The starting design is an antibody Fv, a paired heavy and light variable domain, aimed at a DUF2283 domain-containing protein from an Actinomycetota bacterium. Nothing here was measured: every pose, every contact and every change in binding is the output of a structure prediction model, and whether any of these antibodies really binds is unknown.

Target sequence: MRKTFDPDASAIYVYVDENADVTRSVSFCDSISIDFASDSHPVGIEVLAVDEAGVPLDMTQIHHALAKHPFPAGAAELIAQPCAPVANL
Starting design: VH: QVQLQQSGAELMKPGASVKISCKSTGYTFTSYYIEWIKQRPGHGLEWIGEILPKNGETNYNEKFKGKATFTADTSSNTAYMQLSSLTFEDSAVYYCAREEVGPFTVAVAYWGQGTSVTVSS VL: DIVMTQSPSSLSASLGGRVTITCKASQDYSYYLGWYQHRPGKGPRLLIHYVSRLHPGIPSRFSGGGSGRDYSFNISNLEPEDIATYYCLQLGLVSTFGGGTKLEIK

Predicted complex (target, then binder):
Amino acid sequence: MRKTFDPDASAIYVYVDENADVTRSVSFCDSISIDFASDSHPVGIEVLAVDEAGVPLDMTQIHHALAKHPFPAGAAELIAQPCAPVANL
Amino acid sequence: QVQLQQSGAELMKPGASVKISCKSTGYTFTSYYIEWIKQRPGHGLEWIGEILPKNGETNYNEKFKGKATFTADTSSNTAYMQLSSLTFEDSAVYYCAREEVGPFTVAVAYWGQGTSVTVSS
Amino acid sequence: DIVMTQSPSSLSASLGGRVTITCKASQDYSYYLGWYQHRPGKGPRLLIHYVSRLHPGIPSRFSGGGSGRDYSFNISNLEPEDIATYYCLQLGLVSTFGGGTKLEIK
């Protein structure tokens, strides 16, 4: 898994499967969207409302989304990790 | 403080229906899933399913579809489970519990005291 | 649905000893896995969540670990109050308990 941070959008994106095409996206809540492949496995997750280091302001809904969808272990830790500002990566 | 208070023990006959209540206090009732768990002597714990009181969304263990029905009354902060067409195999202690979501992850952290249902002729 | 296969079904151990309980998942991605204690005459109690994290107020002699499909739970320095049945639970859209492990202390 790989995390990118867009500081202009105050958003992060975590790639779960970089080799799969996204065929469907679902808004889990106002701050969380999940991208799926054709067989419905998660490809990635977008999280809004992050701080200047790309850390989500509240992890509660992230844990809820990760419980209800089959993300790999370590996804919550990667989402919570501070990162350097990186446009489009 | 989060508390889940369940209704009292039930003695039932085969073929009847029973409705167990789970009254919640100390938190925003509509915001968390209520879990229902069966504890049958000799068979361990079984997850029956869950309800989100905000919108009535339910998820059931396939084994309990047609047996259990969940409802919630947001005016009284009370969740209900109805068990239909009772058999001896429905004799168990039934727990309601609340999902905890937060900095500790997702877990079943708060439990009711249990409701004993006995089915006998 | 995920099936959780818990072993052993029963255990006997000495005070001050150590025991290990395992759960095997039928699929990967069971990381919202917790361990629960059910003592006679009491309601179930959360001990461990997220595979290895101790719930607040739970003694550090309880521990958990594992990854993929294979998960373990350990109790060290066994005490009389540890007489209980222990369960793993995988939380998901459909959640699944393991079959349980009855612990006796001699």
């Amino acid at each position: 898994m790989r995390k990118t941070f867009d500081p202009d959008a105050s958003a992060i994106y975590v790639y779960v499967d970089e080799n799969a095409d996204v065929t469907r996206s679902v808004s889990f809540c106002d701050s969380i969207s999940i991208d799926f492949a054709s067989d419905s496995h998660p490809v990635g997750i977008e999280v809004l409302a992050v701080d200047e280091a790309g850390v989500p302001l509240d992890m509660t809904q992230i844990h809820h989304a990760l419980a209800k969808h089959p993300f790999p272990a370590g996804a919550a830790e990667l989402i919570a990790q501070p990162c350097a500002p990186v446009a489009n990566l | 403080q989060v508390q889940l208070q369940q209704s009292g023990a039930e003695l039932m006959k085969p073929g009847a229906s029973v409705k167990i209540s789970c009254k919640s206090t100390g938190y925003t009732f509509t915001s968390y899933y209520i879990e229902w768990i069966k504890q049958r002597p000799g068979h361990g714990l079984e997850w029956i399913g869950e309800i989100l009181p905000k919108n009535g969304e339910t998820n059931y263990n396939e084994k309990f579809k047609g047996k259990a029905t969940f409802t919630a009354d947001t005016s009284s902060n009370t969740a209900y489970m109805q068990l239909s067409s009772l058999t001896f195999e429905d004799s168990a202690v039934y727990y309601c519990a609340r999902e905890e979501v937060g900095p500790f992850t997702v877990a079943v952290a708060y439990w009711g005291q249990g409701t004993s249902v006995t089915v006998s002729s | 649905d995920i099936v959780m296969t818990q072993s052993p079904s029963s255990l006997s151990a000495s005070l001050g000893g150590r025991v290990t309980i395992t759960c095997k998942a039928s699929q990967d991605y069971s990381y919202y896995l917790g361990w629960y204690q059910h003592r006679p005459g009491k309601g179930p109690r959360l001990l461990i969540h997220y595979v290895s994290r101790l719930h607040p107020g739970i003694p550090s002699r309880f521990s958990g670990g594992g990854s993929g499909r294979d998960y373990s739970f350990n109790i060290s320095n066994l005490e009389p109050e540890d007489i209980a049945t222990y369960y793993c639970l995988q939380l998901g859209l459909v959640s699944t308990f393991g079959g349980g492990t009855k612990l006796e202390i001699k």

Residues are numbered sequentially along each chain as shown, not by an antibody numbering scheme. In the modelled complex the Fv covers the target from Asp58 to Ala80: a helix ending near Lys68, a proline-containing loop from His69 to Gly74, and the start of a second helix. The heavy chain sits mainly on the first helix. Its Tyr33 (CDR-H1) packs against target His64 and Lys68, Glu50 (CDR-H2) and Glu99 (CDR-H3) form salt bridges with Lys68, Glu99 also hydrogen-bonds to His64, and Val101 and Val106 (CDR-H3) add small nonpolar contacts. The light chain covers the loop and the flanking helix ends. Tyr29, Tyr31 and Tyr32 (CDR-L1) pack along the prolines, Phe71, His63 and Ala67, while Tyr50 and Arg53 (CDR-L2) both reach target Glu77, Arg53 through a salt bridge. This is the first working design.

Trial 1 combines heavy-chain Ser31→Glu in CDR-H1 with light-chain Tyr29→Arg in CDR-L1. The pair is predicted to bind more weakly, and the working design is unchanged. Ser31 has no steady contact with the target beforehand, whereas Tyr29 packs on target Pro70 and Pro72. The model gives no reliable placement for either new side chain, so the new contacts cannot be read. One plausible factor is that a charged arginine replaces an aromatic ring beside two prolines, but the trial does not separate the two mutations.

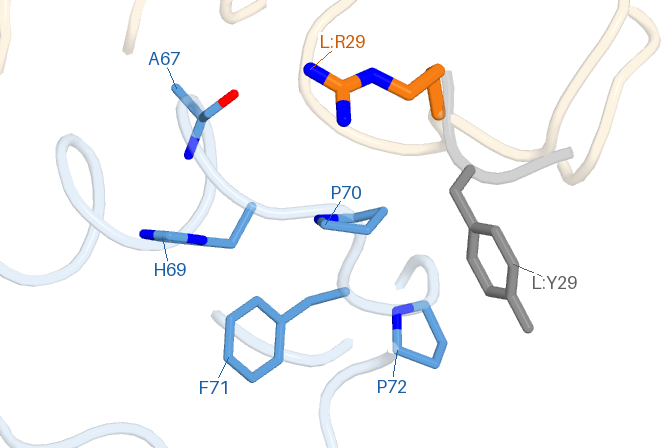
Light-chain Tyr29→Arg laid onto the earlier pose, with the old side chain in gray, the new one in orange and target residues Ala67, His69, Pro70, Phe71 and Pro72 in blue. In every panel, a dashed line is a polar contact in that particular model; the text counts only contacts that most of the models share.

Trial 2 makes four mutations: heavy-chain Tyr33→Ile, and light-chain Tyr31→Glu/Tyr32→Arg/Leu93→Gln. Predicted binding is greatly reduced, so none is carried forward. Three of the replaced residues are tyrosines in the thick of the interface. Heavy-chain Tyr33 packs on target His64 and Lys68; light-chain Tyr31 packs on Phe71, Pro72 and Ala73 and hydrogen-bonds to the backbone of Phe71; light-chain Tyr32 packs on His63, Leu66 and Ala67 and hydrogen-bonds to His63. Leu93, in CDR-L3, makes only slight contact. The mutant's pose is too uncertain to interpret. Losing three aromatic rings at once, two of them to charged groups, probably costs much of the packing, though no single mutation can be blamed.

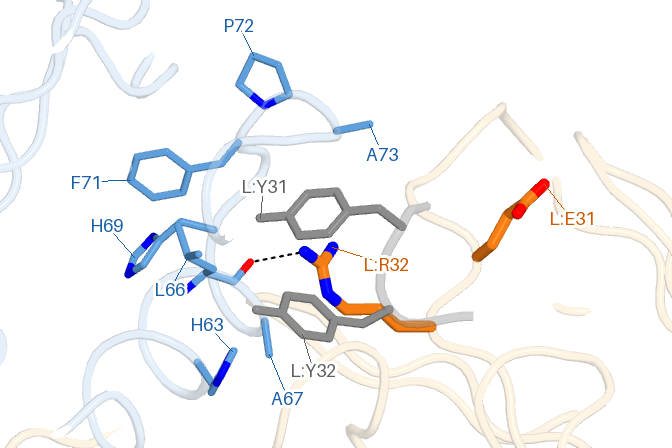
Light-chain Tyr32→Arg and Tyr31→Glu, with target residues His63, Leu66, Ala67, His69, Phe71, Pro72 and Ala73.

Trial 3 makes four heavy-chain mutations, Ser31→Glu/Ile34→Ala in CDR-H1 and Thr105→Trp/Val106→Ile in CDR-H3. The set is predicted to bind more tightly and becomes the working design. Glu31 now lies loosely near target Thr60, Gln61 and His64, while position 34 has no steady target contact before or after. Thr105 only grazes His63; Trp105 forms a hydrogen bond to it through its own backbone. Ile106 still packs on His63 but no longer on Ala67, and the unmutated Tyr32 gains packing on Thr60. The larger nonpolar side chains in CDR-H3 may help fill the surface around His63, but the gain belongs to the set, not to any one member.

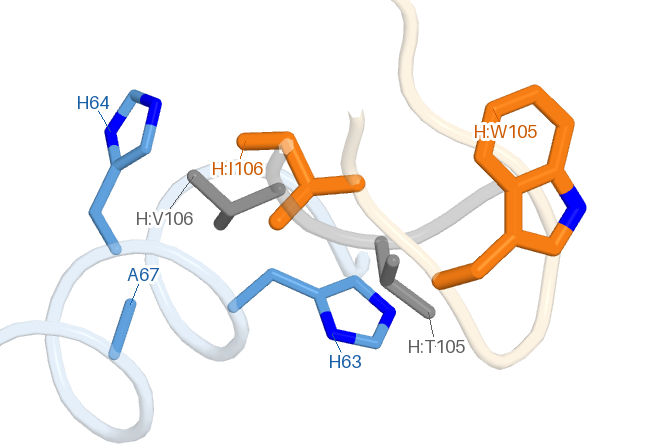
Heavy-chain Val106→Ile and Thr105→Trp, with target residues His63, His64 and Ala67.

Trial 4 tests light-chain Tyr29→Gly in CDR-L1 alone. It is predicted to bind more tightly, and Gly29 enters the working design. Before the change, Tyr29 packs on target Pro72. Glycine, with no side chain, only skims Pro70 and Phe71. Neighboring Ser30 now packs on Ala67, although Tyr31 gives up its packing on Pro72. The likeliest reading is that removing bulk at position 29 lets the loop settle differently, with the contact at Ser30 offsetting some of what is lost.

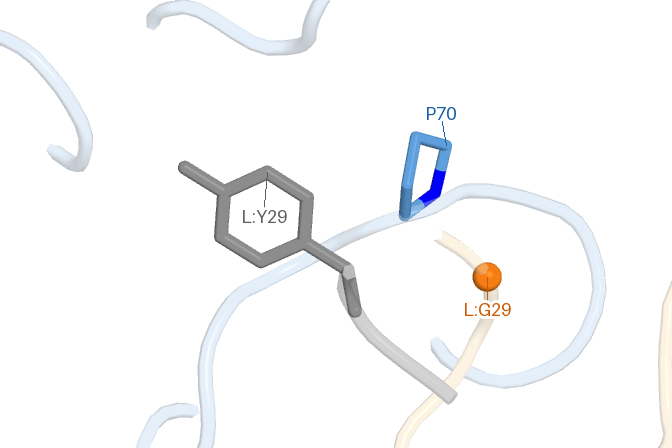
Light-chain Tyr29→Gly, the old binder laid onto the new pose, with target residue Pro70.

Trial 5 returns to the same position with light-chain Gly29→Leu. Predicted binding falls sharply, and Gly29 is kept. Leu29 finds no steady contact with the target. Ser30 exchanges its packing on Ala67 for a side-chain hydrogen bond to the backbone of Phe71. A bulky side chain here seems to disturb the loop without earning a contact of its own.

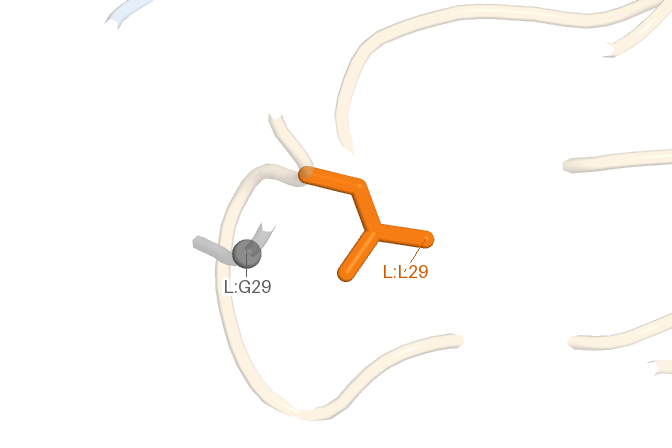
Light-chain Gly29→Leu, the old binder laid onto the new pose; no target residue is close enough to be drawn.

Trial 6 makes one mutation in CDR-L3, light-chain Leu93→Ile. The variant is predicted to bind far more weakly, leaving the working design as it was. Locally the contacts look richer: Leu93 packs on target Lys68, and Ile93 packs on Lys68, His69 and Pro70. The whole pose shifts, however. Heavy-chain Tyr32, Phe104 and Ile106 lose their packing on Thr60, Ala80 and His63, while Tyr33 and Asn55 pick up contacts with Phe28 and Ser27. The penalty probably lies in this rearrangement rather than at position 93 itself.

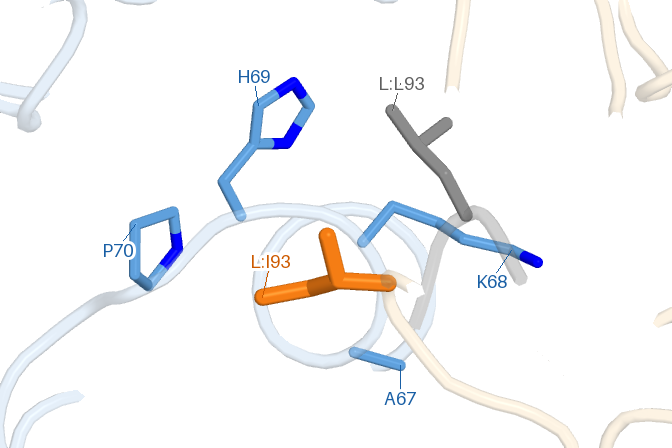
Light-chain Leu93→Ile, with target residues Ala67, Lys68, His69 and Pro70.

Trial 7 pairs heavy-chain Tyr33→Asn in CDR-H1 with Val101→Tyr in CDR-H3. Predicted binding is much reduced, and both are dropped. Asn33 makes a hydrogen bond to target His64 but gives up the packing that Tyr33 has on His64 and Lys68. Tyr101 gains ground, packing on Thr60 and His63 where Val101 has only slight contact with Thr60. Elsewhere Tyr32 loses Thr60 and Phe104 loses Ala80. The small polar asparagine may be a poor substitute for an aromatic ring on Lys68, but the effect of Tyr101 is not isolated.

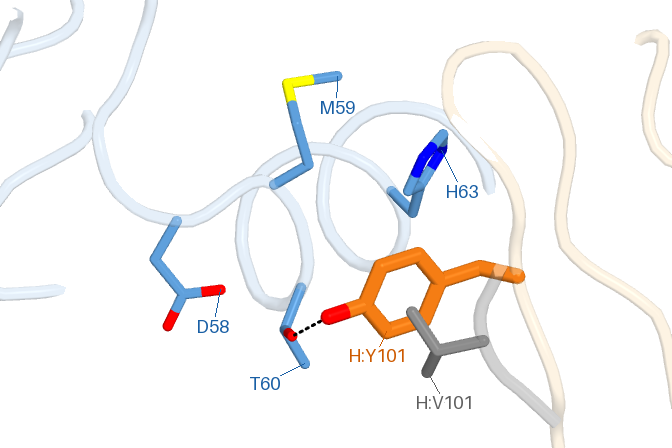
Heavy-chain Val101→Tyr, with target residues Asp58, Met59, Thr60 and His63.

Trial 8 joins heavy-chain Phe29→Leu with Tyr33→Asn, both in CDR-H1. This pair, too, is predicted to bind far more weakly, and the working design stands. Position 29 has no steady target contact in either version. Asn33 now only brushes His64, and the contact with Lys68 is gone; a new hydrogen bond from the light-chain Ser30 side chain to the backbone of Ala67 does not make up for it. The lost aromatic packing again fits the result, although a hidden effect of Leu29 on the loop cannot be excluded.

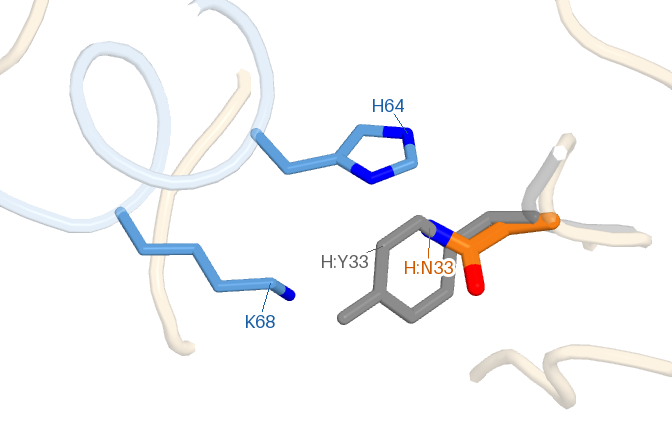
Heavy-chain Tyr33→Asn, with target residues His64 and Lys68.

Trial 9 changes four positions: heavy-chain Tyr33→Ser, and light-chain Ser30→Ile/Tyr50→Trp/Arg53→Leu. Predicted binding drops steeply, and nothing is carried forward. In the working design Tyr33 packs on target His64 and Lys68, Ser30 packs on Ala67, Tyr50 lies loosely against Gly74, Ala76 and Glu77, and Arg53 holds a salt bridge with Glu77. No trustworthy pose emerges for the mutant. Leucine cannot replace arginine's positive charge opposite Glu77, which may be part of the cost, but four mutations share the result.

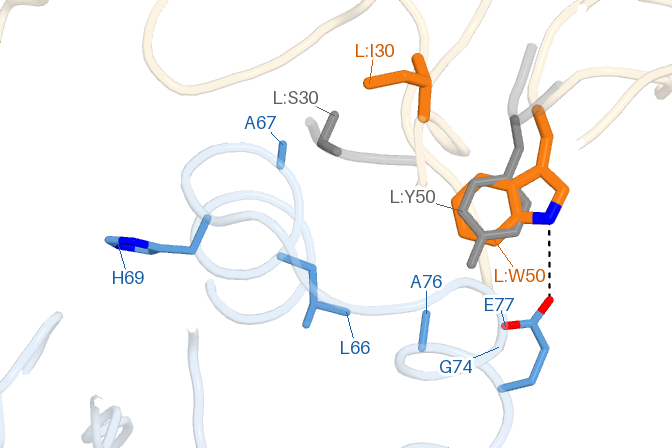
Light-chain Tyr50→Trp and Ser30→Ile, with target residues Leu66, Ala67, His69, Gly74, Ala76 and Glu77.

Trial 10 combines heavy-chain Val101→Leu in CDR-H3 with light-chain Arg53→Asn in CDR-L2. The two together are predicted to bind much more weakly, so the working design keeps Val101 and Arg53. Val101 has only a light touch on target Thr60, whereas Arg53 forms the salt bridge with Glu77. The variant's contacts are not resolved with any confidence. Asparagine is neutral, so loss of the charge pair is a reasonable suspect, without being proven apart from Leu101.

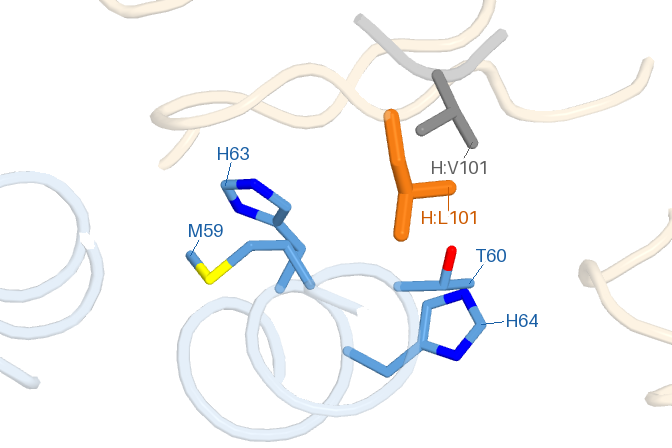
Heavy-chain Val101→Leu laid onto the earlier pose, with target residues Met59, Thr60, His63 and His64.

Trial 11 makes heavy-chain Tyr32→Leu in CDR-H1 together with light-chain Leu93→Ile in CDR-L3. The combination is predicted to bind more tightly and becomes the working design. Tyr32 packs on target Thr60; Leu32 touches Thr60 and His64 only lightly. Ile93 packs on Lys68, as Leu93 does, and heavy-chain Ile106 gains packing on His64. Because Ile93 alone fares far worse in trial 6, its effect evidently depends on its surroundings. The smaller, nonaromatic Leu32 may make room for an arrangement that suits it, though Leu32 is not tested alone.

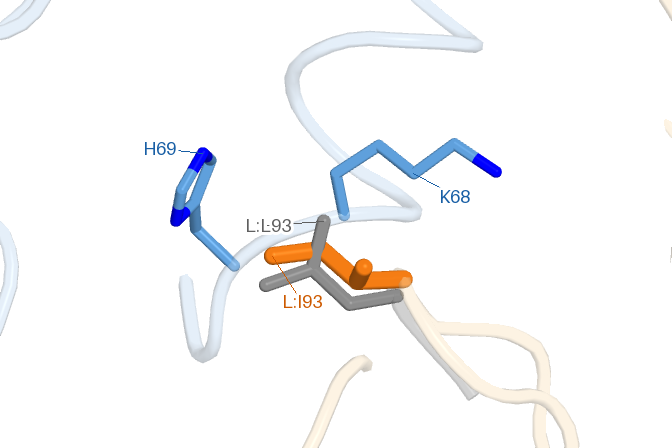
Light-chain Leu93→Ile, with target residues Lys68 and His69.

Trial 12 makes four mutations: heavy-chain Tyr33→Gly, and light-chain Tyr31→Ile/Tyr32→Leu/Arg53→Met. Predicted binding is far poorer, and the working design is retained. At stake are Tyr33's packing on target His64 and Lys68, Tyr31's on Pro72 and Ala73, Tyr32's on His63, Leu66 and Ala67 along with its hydrogen bond to His63, and Arg53's salt bridge with Glu77. The model cannot settle on where the new side chains go. Aliphatic replacements keep some greasy character but lose the rings, the tyrosine hydroxyls and the arginine charge, which together could account for the drop.

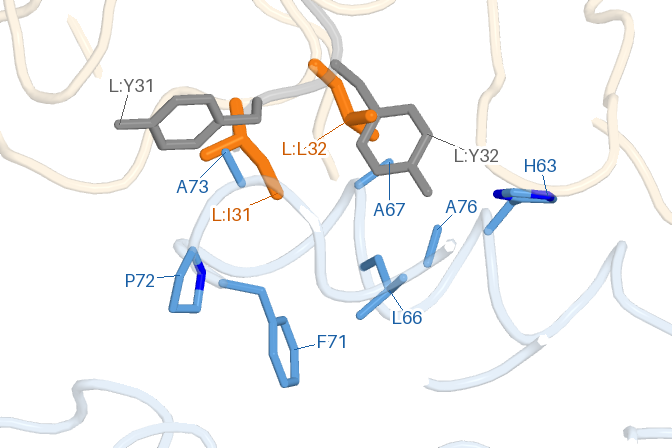
Light-chain Tyr32→Leu and Tyr31→Ile laid onto the earlier pose, with target residues His63, Leu66, Ala67, Phe71, Pro72, Ala73 and Ala76.

Trial 13 isolates light-chain Tyr50→Asn in CDR-L2. It is predicted to bind far more weakly, and Tyr50 stays. The tyrosine side chain hydrogen-bonds to the backbone of target Gly74; Asn50 has no steady contact. The losses spread to CDR-L1 and CDR-L3, where Ser30 leaves Ala67, Tyr31 leaves Ala73, and the backbone hydrogen bond between Gly92 and Ala67 disappears. Ser30 gains only a side-chain hydrogen bond to the backbone of Ala73. Asparagine is probably too short to do tyrosine's job here.

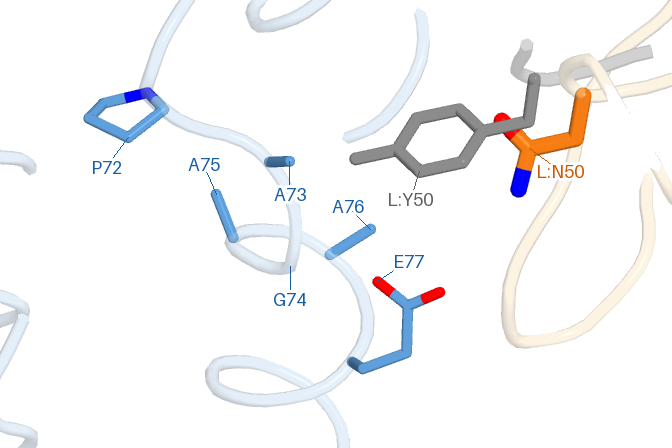
Light-chain Tyr50→Asn, with target residues Pro72, Ala73, Gly74, Ala75, Ala76 and Glu77.

Trial 14 pairs heavy-chain Ile106→Thr in CDR-H3 with light-chain Ser30→Arg in CDR-L1. Binding is predicted to be much weaker, and both mutations are discarded. Ile106 packs on target His63 and His64, and Ser30 packs on Ala67. The mutant's own contacts remain unclear. Threonine is more polar than isoleucine, and arginine is large and charged beside a small alanine; either change could hurt, and the trial cannot say which does.

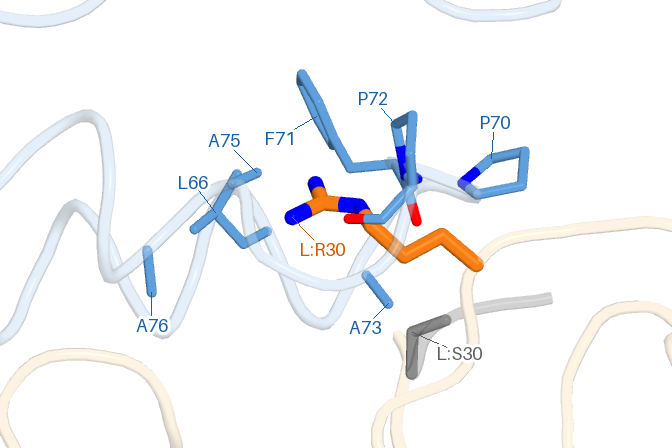
Light-chain Ser30→Arg laid onto the earlier pose, with target residues Leu66, Pro70, Phe71, Pro72, Ala73, Ala75 and Ala76.

Trial 15 tests heavy-chain Leu32→Phe in CDR-H1. Predicted binding declines severely, so Leu32 remains. The direct change is small: Leu32 lightly touches target Thr60 and His64, and Phe32 lightly touches Gln61 and His64. Farther away, heavy-chain Phe104 loses its packing on Glu77, and light-chain Gly92 loses its backbone hydrogen bond with Ala67. As in trial 6, an aromatic ring at heavy-chain position 32 coincides with Ile93 and a poor prediction, which suggests that the two sit badly together.

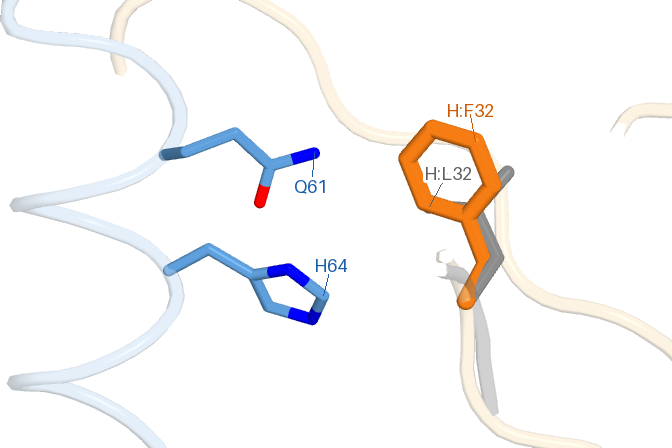
Heavy-chain Leu32→Phe, the old binder laid onto the new pose, with target residues Gln61 and His64.

Trial 16 reverts one position with light-chain Ile93→Leu in CDR-L3. Predicted binding is essentially unchanged, and the working design keeps Ile93. Both side chains pack on target Lys68. The variant loses the hydrogen bond from the Gly92 backbone to Lys68, yet with little apparent consequence. Leucine and isoleucine are similar in size and polarity, which fits their near-equivalence here.

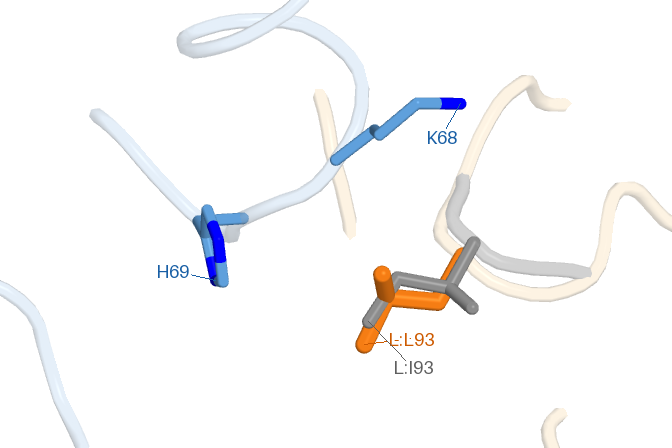
Light-chain Ile93→Leu, with target residues Lys68 and His69.

The best design overall is therefore the one from trial 11, predicted to bind far more tightly than the starting design. It carries heavy-chain Ser31→Glu/Tyr32→Leu/Ile34→Ala/Thr105→Trp/Val106→Ile and light-chain Tyr29→Gly/Leu93→Ile.

Final design: VH: QVQLQQSGAELMKPGASVKISCKSTGYTFTELYAEWIKQRPGHGLEWIGEILPKNGETNYNEKFKGKATFTADTSSNTAYMQLSSLTFEDSAVYYCAREEVGPFWIAVAYWGQGTSVTVSS VL: DIVMTQSPSSLSASLGGRVTITCKASQDGSYYLGWYQHRPGKGPRLLIHYVSRLHPGIPSRFSGGGSGRDYSFNISNLEPEDIATYYCLQLGIVSTFGGGTKLEIK

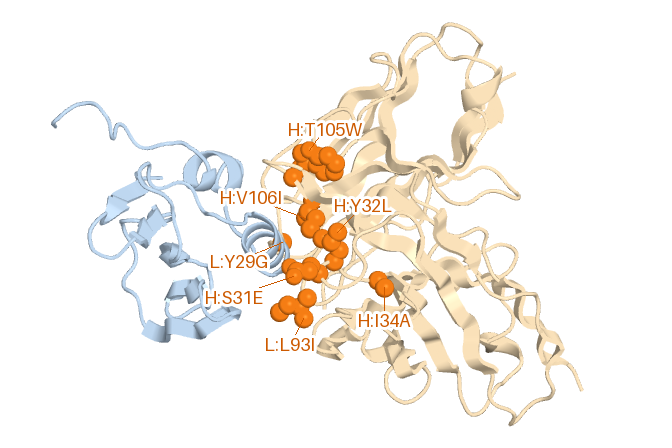
The whole final complex, with the target in pale blue, the binder in pale orange and the side chains that differ from the starting design as orange spheres.

For this target, the predictions favor an aromatic patch framed by charge pairs. Heavy-chain Tyr33 covers target His64 and Lys68; isoleucine, asparagine, serine and glycine all appear there only in variants predicted to be far weaker, though always alongside other mutations. Light-chain Tyr31 and Tyr32 serve the loop and His63 in the same way, with the same caveat. The case for light-chain Tyr50 is firmer, since changing it to asparagine alone is costly.

Opposite charges suit the edges: heavy-chain Glu50 against Lys68, and light-chain Arg53 against Glu77. Neutral replacements of Arg53 occur only in much weaker variants, never alone. Glu50 itself is never varied, so its importance is inferred from its contact.

Light-chain position 29 favors glycine: tyrosine is inferior and leucine much worse in direct comparisons, and arginine appears in a weaker pair. Next to it, small Ser30 looks preferable to isoleucine or arginine, both tested only in company. In CDR-H3, Trp105 and Ile106 belong to a favorable set, and a nonpolar residue at 106 seems sensible beside the two histidines.

Heavy-chain position 32 and light-chain position 93 are best chosen together. Leucine at 32 accepts either leucine or isoleucine at 93, while an aromatic residue at 32 paired with Ile93 is best avoided. Heavy-chain Glu31 remains uncertain: it appears in both a weaker and a stronger combination, and in the final model it lies near target Asp58, which has the same negative charge.